Side chain changes in a minibinder against Neut_0448

A loop proline stands out in the binding site on Neut_0448, a UPF0301 protein from Pseudomonadota. In the starting model, serine, tryptophan and arginine from the second helix of a 67-residue minibinder gathered around it. All structures and binding effects described here came from computation rather than experiment.

Target sequence: MQAINLTDHFLIAMPRLEDSFFAKTLTYICEHNEQGALGLVVNRSTDLSVEKLLTQLGMSPQDPALSNLPVLLGGPVQVDNGFVLHEPVGAWRFTLSSNVVTGLTASIDILQAVADCQGPEKILVALGYSGWAAGQLEQELAQNAWLTVPAQSRILFELSFEERLPAAMKLLGIDFFNLSNEVGHA

Starting binder: MTNEELVAMYEARLEALKKEHPEGLFYFKIEDVPLSEEQLKESAEWRLRNAEDQAPGLRALERMKAQ

Predicted structure:
């Protein structure tokens, strides 16, 4: 039997996905195994910048560009806790590696480093995460709830969050703007 | 077990994990979570409908601890 492993992939929500939280989302899968999956939605924002998040945590961010970096809503679980997706993987206290260069860090040491201009070169900060129980992602795939594509660093770290879903769709040769669900046009 | 009881169980396990690692796991003491009332409600309703889907994230955090 061939097991599907979607670690380090994007999930693209199909337009008819029944779960309203994940409609029109792009999700990065940090880990997928026989016990389930863990991911971050990368195209939904909060109203908070990374600069303001660090300030609320009692830090003194020194890079003014952090005011232009949005904090994302990574999923519905633990929305009062932060997670940082980053490259390079580094040596942070609680890090899970999705591949040889990409890490997911759940410890506050990375946030202090970011505030001190000593953080990883590439970061994406999210509140909350997305989870799938054992077998659940595979069942949703069998029901055509998601399209999948290997993740790309450029899409995660070089694009604005609004650009990520269309860019991932282009990797599959699909243009959602041309789908026949347009109102008042057909 | 009801979905409400499952949510409470997973949240209690998360709080225990936080106490075991006071120095580093998640020190977001954000008194005002930076989400709208609608986003908070949507997230809470999702967790209630999908209580078992919280377990993989908790297991991942526990493995980070073991490493």
């Amino acid at each position: 039997m061939q097991a599907i492993n979607l670690t380090d992939h994007f999930l693209i929500a199909m337009p008819r996905l029944e779960d309203s939280f994940f409609a029109k989302t792009l999700t990065y899968i940090c880990e997928h195994n026989e016990q389930g999956a863990l991911g971050l939605v990368v195209n939904r924002s909060t109203d908070l910048s990374v600069e303001k998040l660090l300030t609320q945590l009692g830090m003194s961010p020194q890079d003014p560009a952090l005011s232009n970096l949005p904090v994302l809503l990574g999923g519905p679980v633990q929305v009062d806790n932060g997670f940082v997706l980053h490259e390079p993987v580094g040596a942070w206290r609680f890090t899970l590696s999705s591949n040889v260069v990409t890490g997911l860090t759940a410890s506050i040491d990375i946030l202090q480093a970011v505030a001190d201009c000593q953080g990883p070169e590439k970061i994406l900060v999210a509140l909350g995460y997305s989870g799938w129980a054992a077998g659940q992602l595979e069942q949703e795939l069998a029901q055509n709830a998601w399209l999948t594509v290997p993740a790309q660093s450029r899409i995660l770290f070089e694009l604005s969050f609004e650009e990520r879903l269309p860019a991932a769709m282009k990797l599959l040769g699909i243009d959602f703007f041309n789908l026949s669900n347009e109102v008042g046009h057909a | 077990m009801t979905n409400e009881e499952l949510v409470a169980m997973y949240e209690a396990r998360l709080e225990a994990l936080k106490k075991e690692h006071p120095e580093g796991l998640f020190y977001f003491k954000i008194e005002d979570v930076p989400l709208s009332e609608e986003q908070l409600k949507e997230s809470a309703e999702w967790r209630l409908r999908n209580a078992e889907d919280q377990a993989p994230g908790l297991r991942a955090l526990e493995r980070m601890k073991a490493q």

Each step made one mutation in the parent, meaning the best binder up to that point.

Step 1 was L35V, in a binder loop where leucine rested against target T46, L73 and V79. Predicted affinity turned out lower. The variant had no reliable pose, but the shorter valine may have fallen short of this largely nonpolar patch.

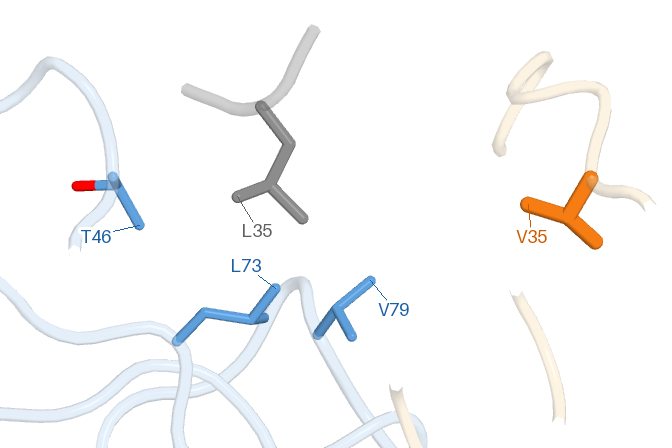
L35V laid onto the parent's pose, with the old side chain in gray, the new one in orange and target T46, L73 and V79 in blue. Dashes in these pictures mark polar contacts in a single prediction; the discussion ignores those that don't recur across predictions.

Step 2, K29V, replaced a loop lysine that only grazed target L57. The variant's modelled grip was looser than before. It could not be placed with confidence, and so faint an original contact does not explain the loss.

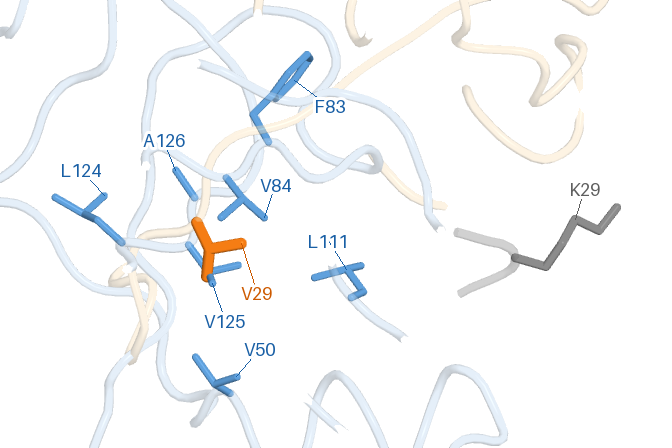
K29V laid onto the parent's pose, with target residues including F83, V84 and V125.

Step 3, F26Y, added a hydroxyl to a loop ring in light contact with target N81, G82, F83 and A106. The binder was then predicted to hold on more loosely than the parent. No dependable pose emerged, though a hydroxyl could be costly if buried without a partner.

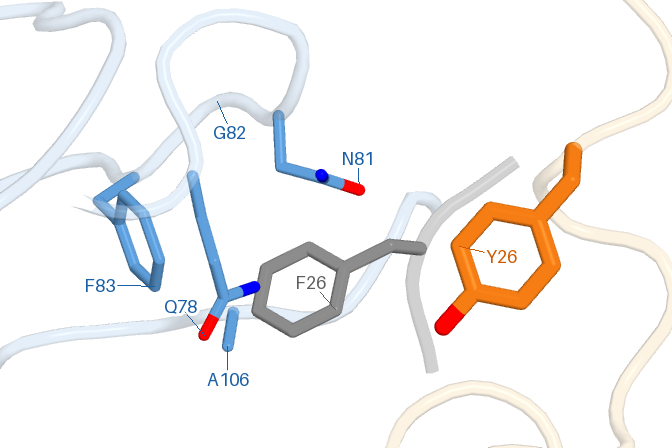
F26Y laid onto the parent's pose near target N81, G82, F83 and A106.

Step 4 was R47L, in the second helix, where arginine lay against target P76 and hydrogen bonded to its backbone. Computed affinity came out lower. The new contacts were uncertain, but a leucine side chain cannot donate that hydrogen bond, which probably mattered.

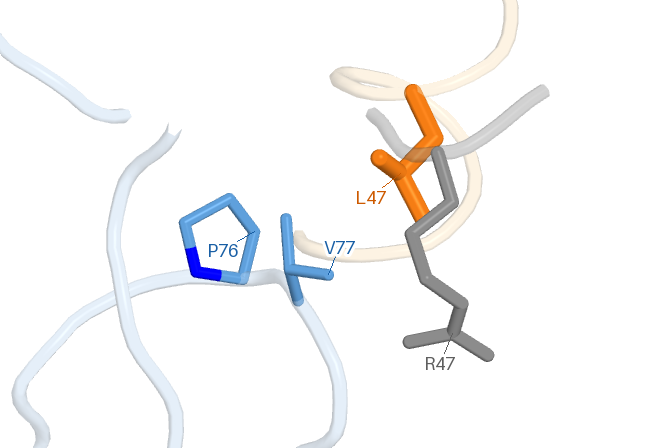
R47L beside target P76 and V77.

Step 5, G24E, changed a loop glycine that shared a backbone hydrogen bond with target I108. The predicted grip was far tighter than before, and this variant became the parent. Glutamate kept the bond, leaned on target R93 and F94, and formed a salt bridge with R93. Nearby, binder F26 gained contact with target V125 and L127, and binder Y27 with target N81, while binder W46 lost target F21. The charge pair and a better seated loop probably both helped.

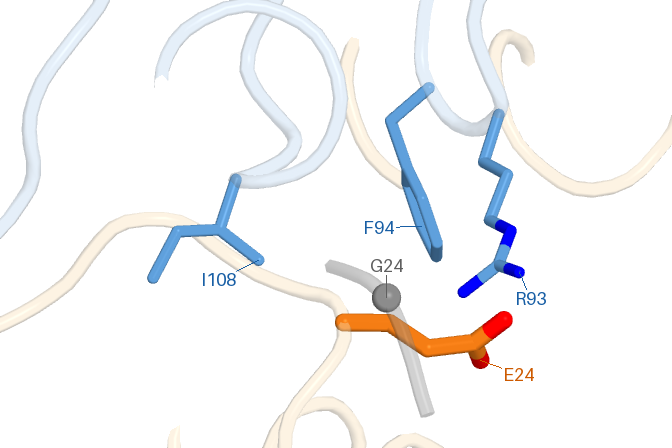
G24E with target R93, F94 and I108.

Step 6 was L58Y, in the third helix, where the leucine's backbone hydrogen bonded to target Y129. With this mutation, the binder was expected to grip far more loosely than the parent. There was no trustworthy pose to inspect. The larger ring may have crowded the helix, but a backbone contact says little about that.

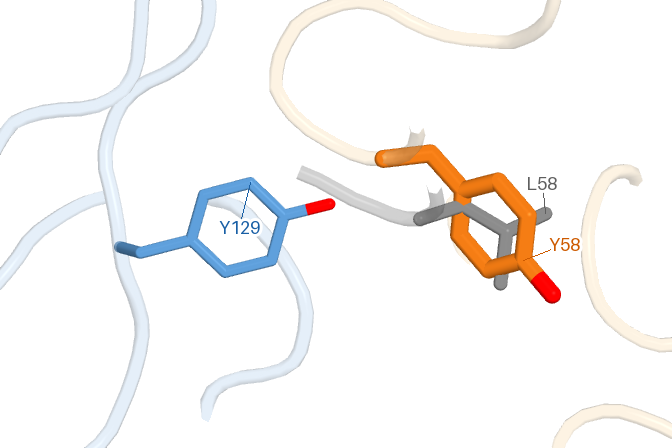
L58Y beside target Y129.

Step 7, E52F, replaced a third-helix glutamate that just brushed target A133. Predicted affinity turned out far lower. The variant found no convincing placement, and the old contact offers no clear reason for such a drop.

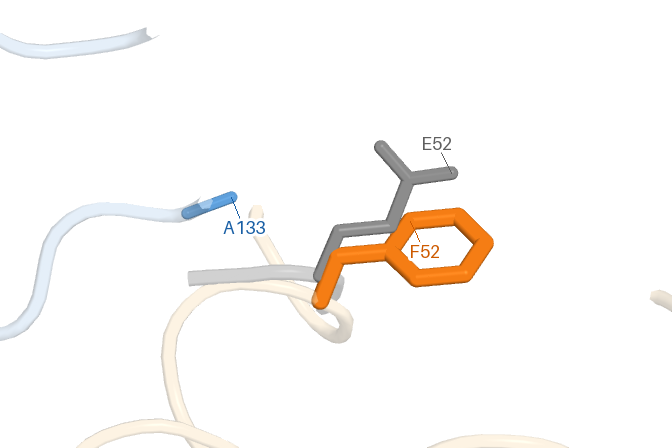
E52F beside target A133.

Step 8 was F28L. In the parent, this loop phenylalanine sat against L53, Q56 and L57 on a target helix and shared a backbone hydrogen bond with target D80. The modelled grip was tighter than before, so F28L was carried forward with G24E. Leucine retained the D80 bond and the L53 and L57 contacts, trading Q56 for L127 on a target strand. Binder F26 also reached target V84, although binder L35 lost target T46 and L127. A branched aliphatic side chain seemed to fit among these leucines better than a flat ring.

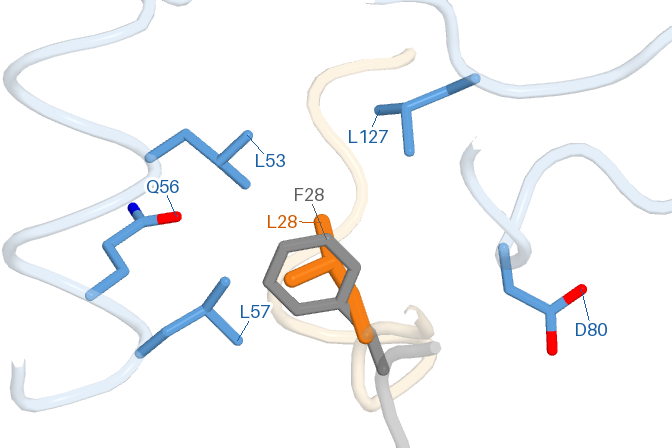
F28L among target L53, Q56, L57, D80 and L127.

Step 9, S43R, changed a second-helix serine that hydrogen bonded to the backbone of target P76. The resulting binder was predicted to hold far more loosely than the parent. Arginine lay against target F21, P76 and V79 without making that bond. Binder W46 also lost its hydrogen bond to target D19, and binder K18 its salt bridge to target D80. The long side chain probably disturbed a closely fitted region.

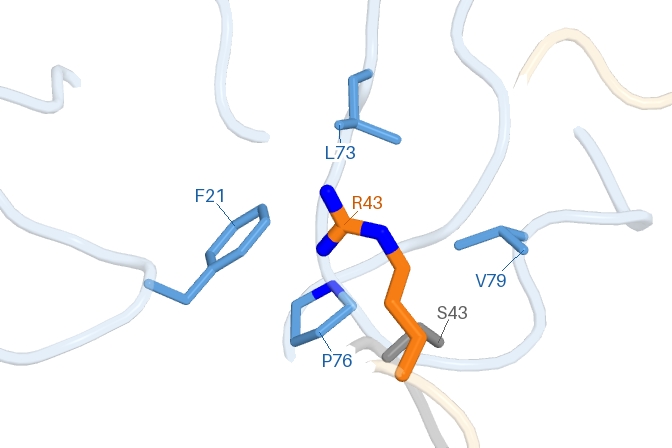
S43R with target F21, L73, P76 and V79.

Step 10, L28A, shortened the leucine that touched target L53, L57 and L127 and bonded through its backbone to D80. Computed affinity came out far lower. Alanine made no lasting contact with the target, and binder K18 and W46 lost their links to target D80 and D19, respectively. Neighbouring loop residues picked up contacts, but these apparently could not make up for an unfilled hydrophobic patch.

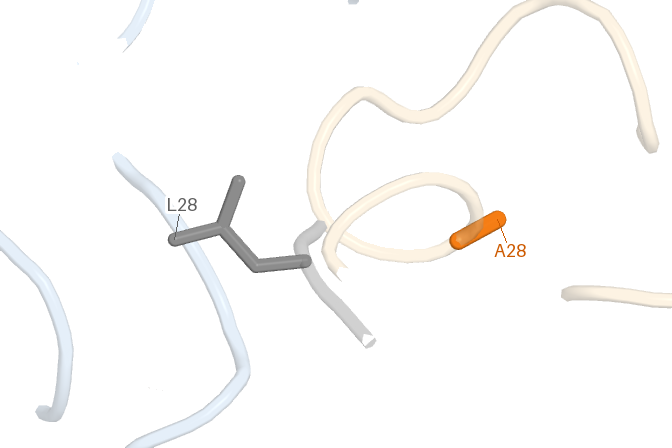
L28A, with the parent laid onto the variant's pose.

Step 11, S43D, put aspartate in place of the serine bonded to the backbone of target P76. The predicted grip was far looser than before. No pose was reliable, but a carboxylate cannot donate a hydrogen bond to a backbone carbonyl and may repel it. Together with the arginine result, this suggested a need for a small, neutral donor.

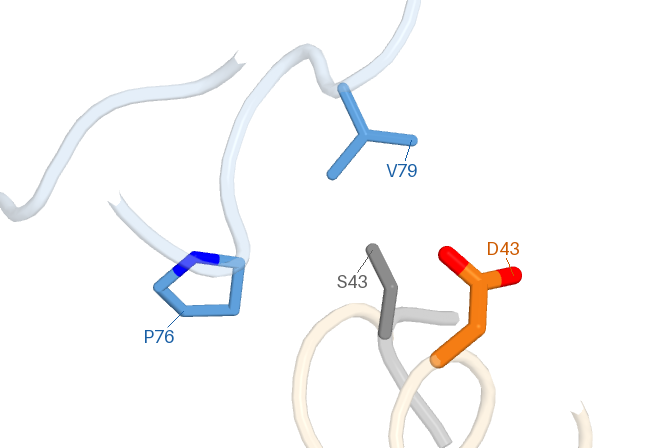
S43D laid onto the parent's pose near target P76 and V79.

Step 12, L28H, placed histidine where leucine met target L53, L57 and L127. Once it was made, the binder was expected to grip far more loosely than the parent. Histidine kept the backbone bond to target D80, touched L53 and Q56, and hydrogen bonded to Q56. It gave up target L57 and L127, however, and the salt bridge from binder K18 disappeared. The new polar bond was probably poor compensation for lost hydrophobic packing.

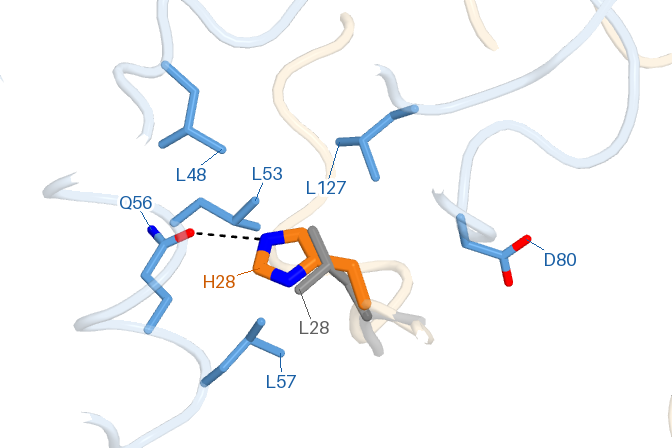
L28H with target residues including L53, Q56, L57 and L127.

Step 13 was K65A, near the end of the third helix, where lysine rested on target F94. Predicted affinity turned out higher, and K65A joined G24E and F28L in the parent. Alanine still touched F94, and its backbone hydrogen bonded to target R93. Binder H21 also gained a bond to R93, and binder R47 one to the backbone of target P76, though binder R59 and M64 shed some packing. Removing a positive charge may have let the helix settle closer to the target's arginine.

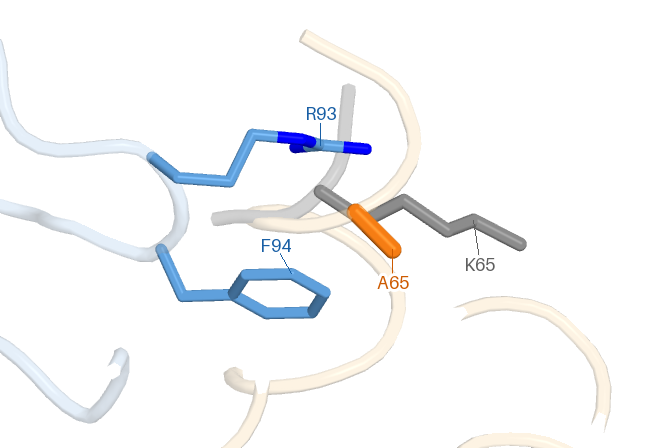
K65A beside target R93 and F94.

Step 14, L28N, exchanged the leucine contacting target L53, L57 and L127 for an amide of similar size. The modelled grip was far looser than before. Asparagine retained only the backbone bond to target D80, and binder F26 lost target V84. Size alone was apparently insufficient without a nonpolar surface.

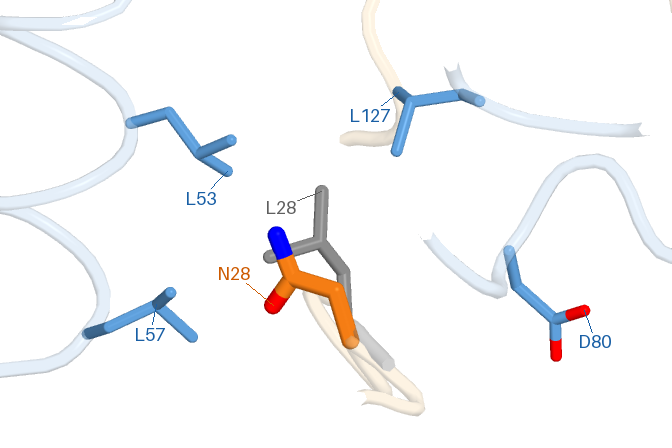
L28N with target L53, L57, D80 and L127.

Step 15, D53A, trimmed a third-helix aspartate that lay against target G131 and W132 and hydrogen bonded to the backbone of A133. The binder was predicted to hold about as tightly as the parent, which was kept. Alanine touched only W132, and binder P56 lost contact with that same target residue. The missing hydrogen bond may have been worth little, perhaps because water could replace it.

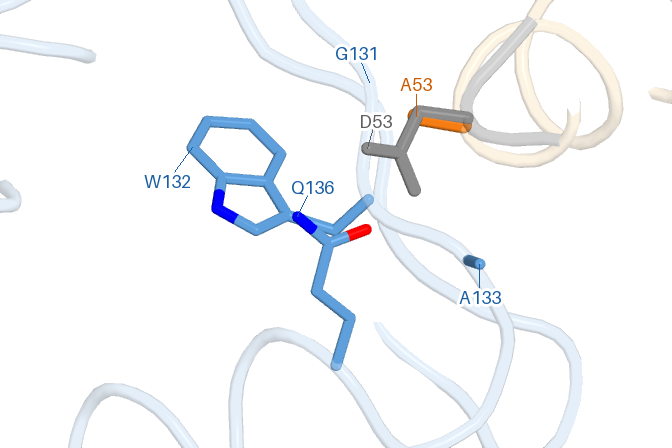
D53A with target G131, W132, A133 and Q136.

The best design overall carried G24E, F28L and K65A. It had a confidently modelled interface and was predicted to bind far better than the start.

Final binder: MTNEELVAMYEARLEALKKEHPEELFYLKIEDVPLSEEQLKESAEWRLRNAEDQAPGLRALERMAAQ

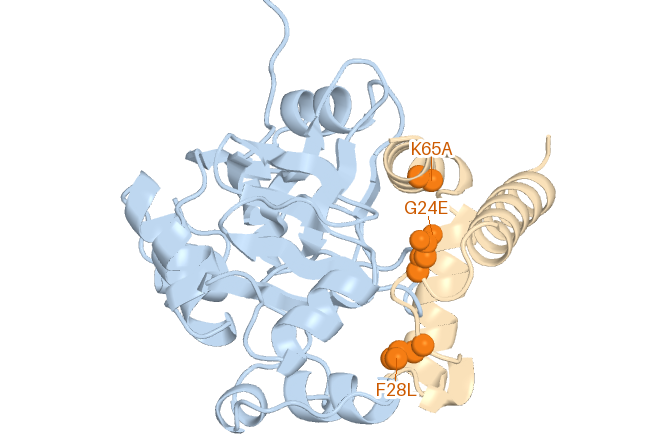
The final complex, with the target in pale blue, the binder in pale orange and the side chains changed by G24E, F28L and K65A as orange spheres.

For this target, the predictions favor a binder loop anchored by backbone hydrogen bonds to target D80, G82, A106 and I108, with nonpolar side chains covering the surface alongside. On the binder, that means phenylalanine at 26 and leucine at 28 and 35. Around target R93 and F94, they favor glutamate at binder position 24 and a small, uncharged residue at 65. At target P76, they favor hydrogen bond donors, namely binder S43 and R47. Binder W46 also spanned target D19, F21, F22, P76 and V77, though it was never varied.

The predictions argue against tiny or polar side chains at binder position 28, bulk or charge at 43, tyrosine at 26 or 58, phenylalanine at 52, leucine at 47, and valine at 29 or 35. They also favor caution in judging a position by its contacts alone, since binder K29 and E52 scarcely met the target yet were sensitive to the mutations tried, while the hydrogen-bonded D53 tolerated alanine.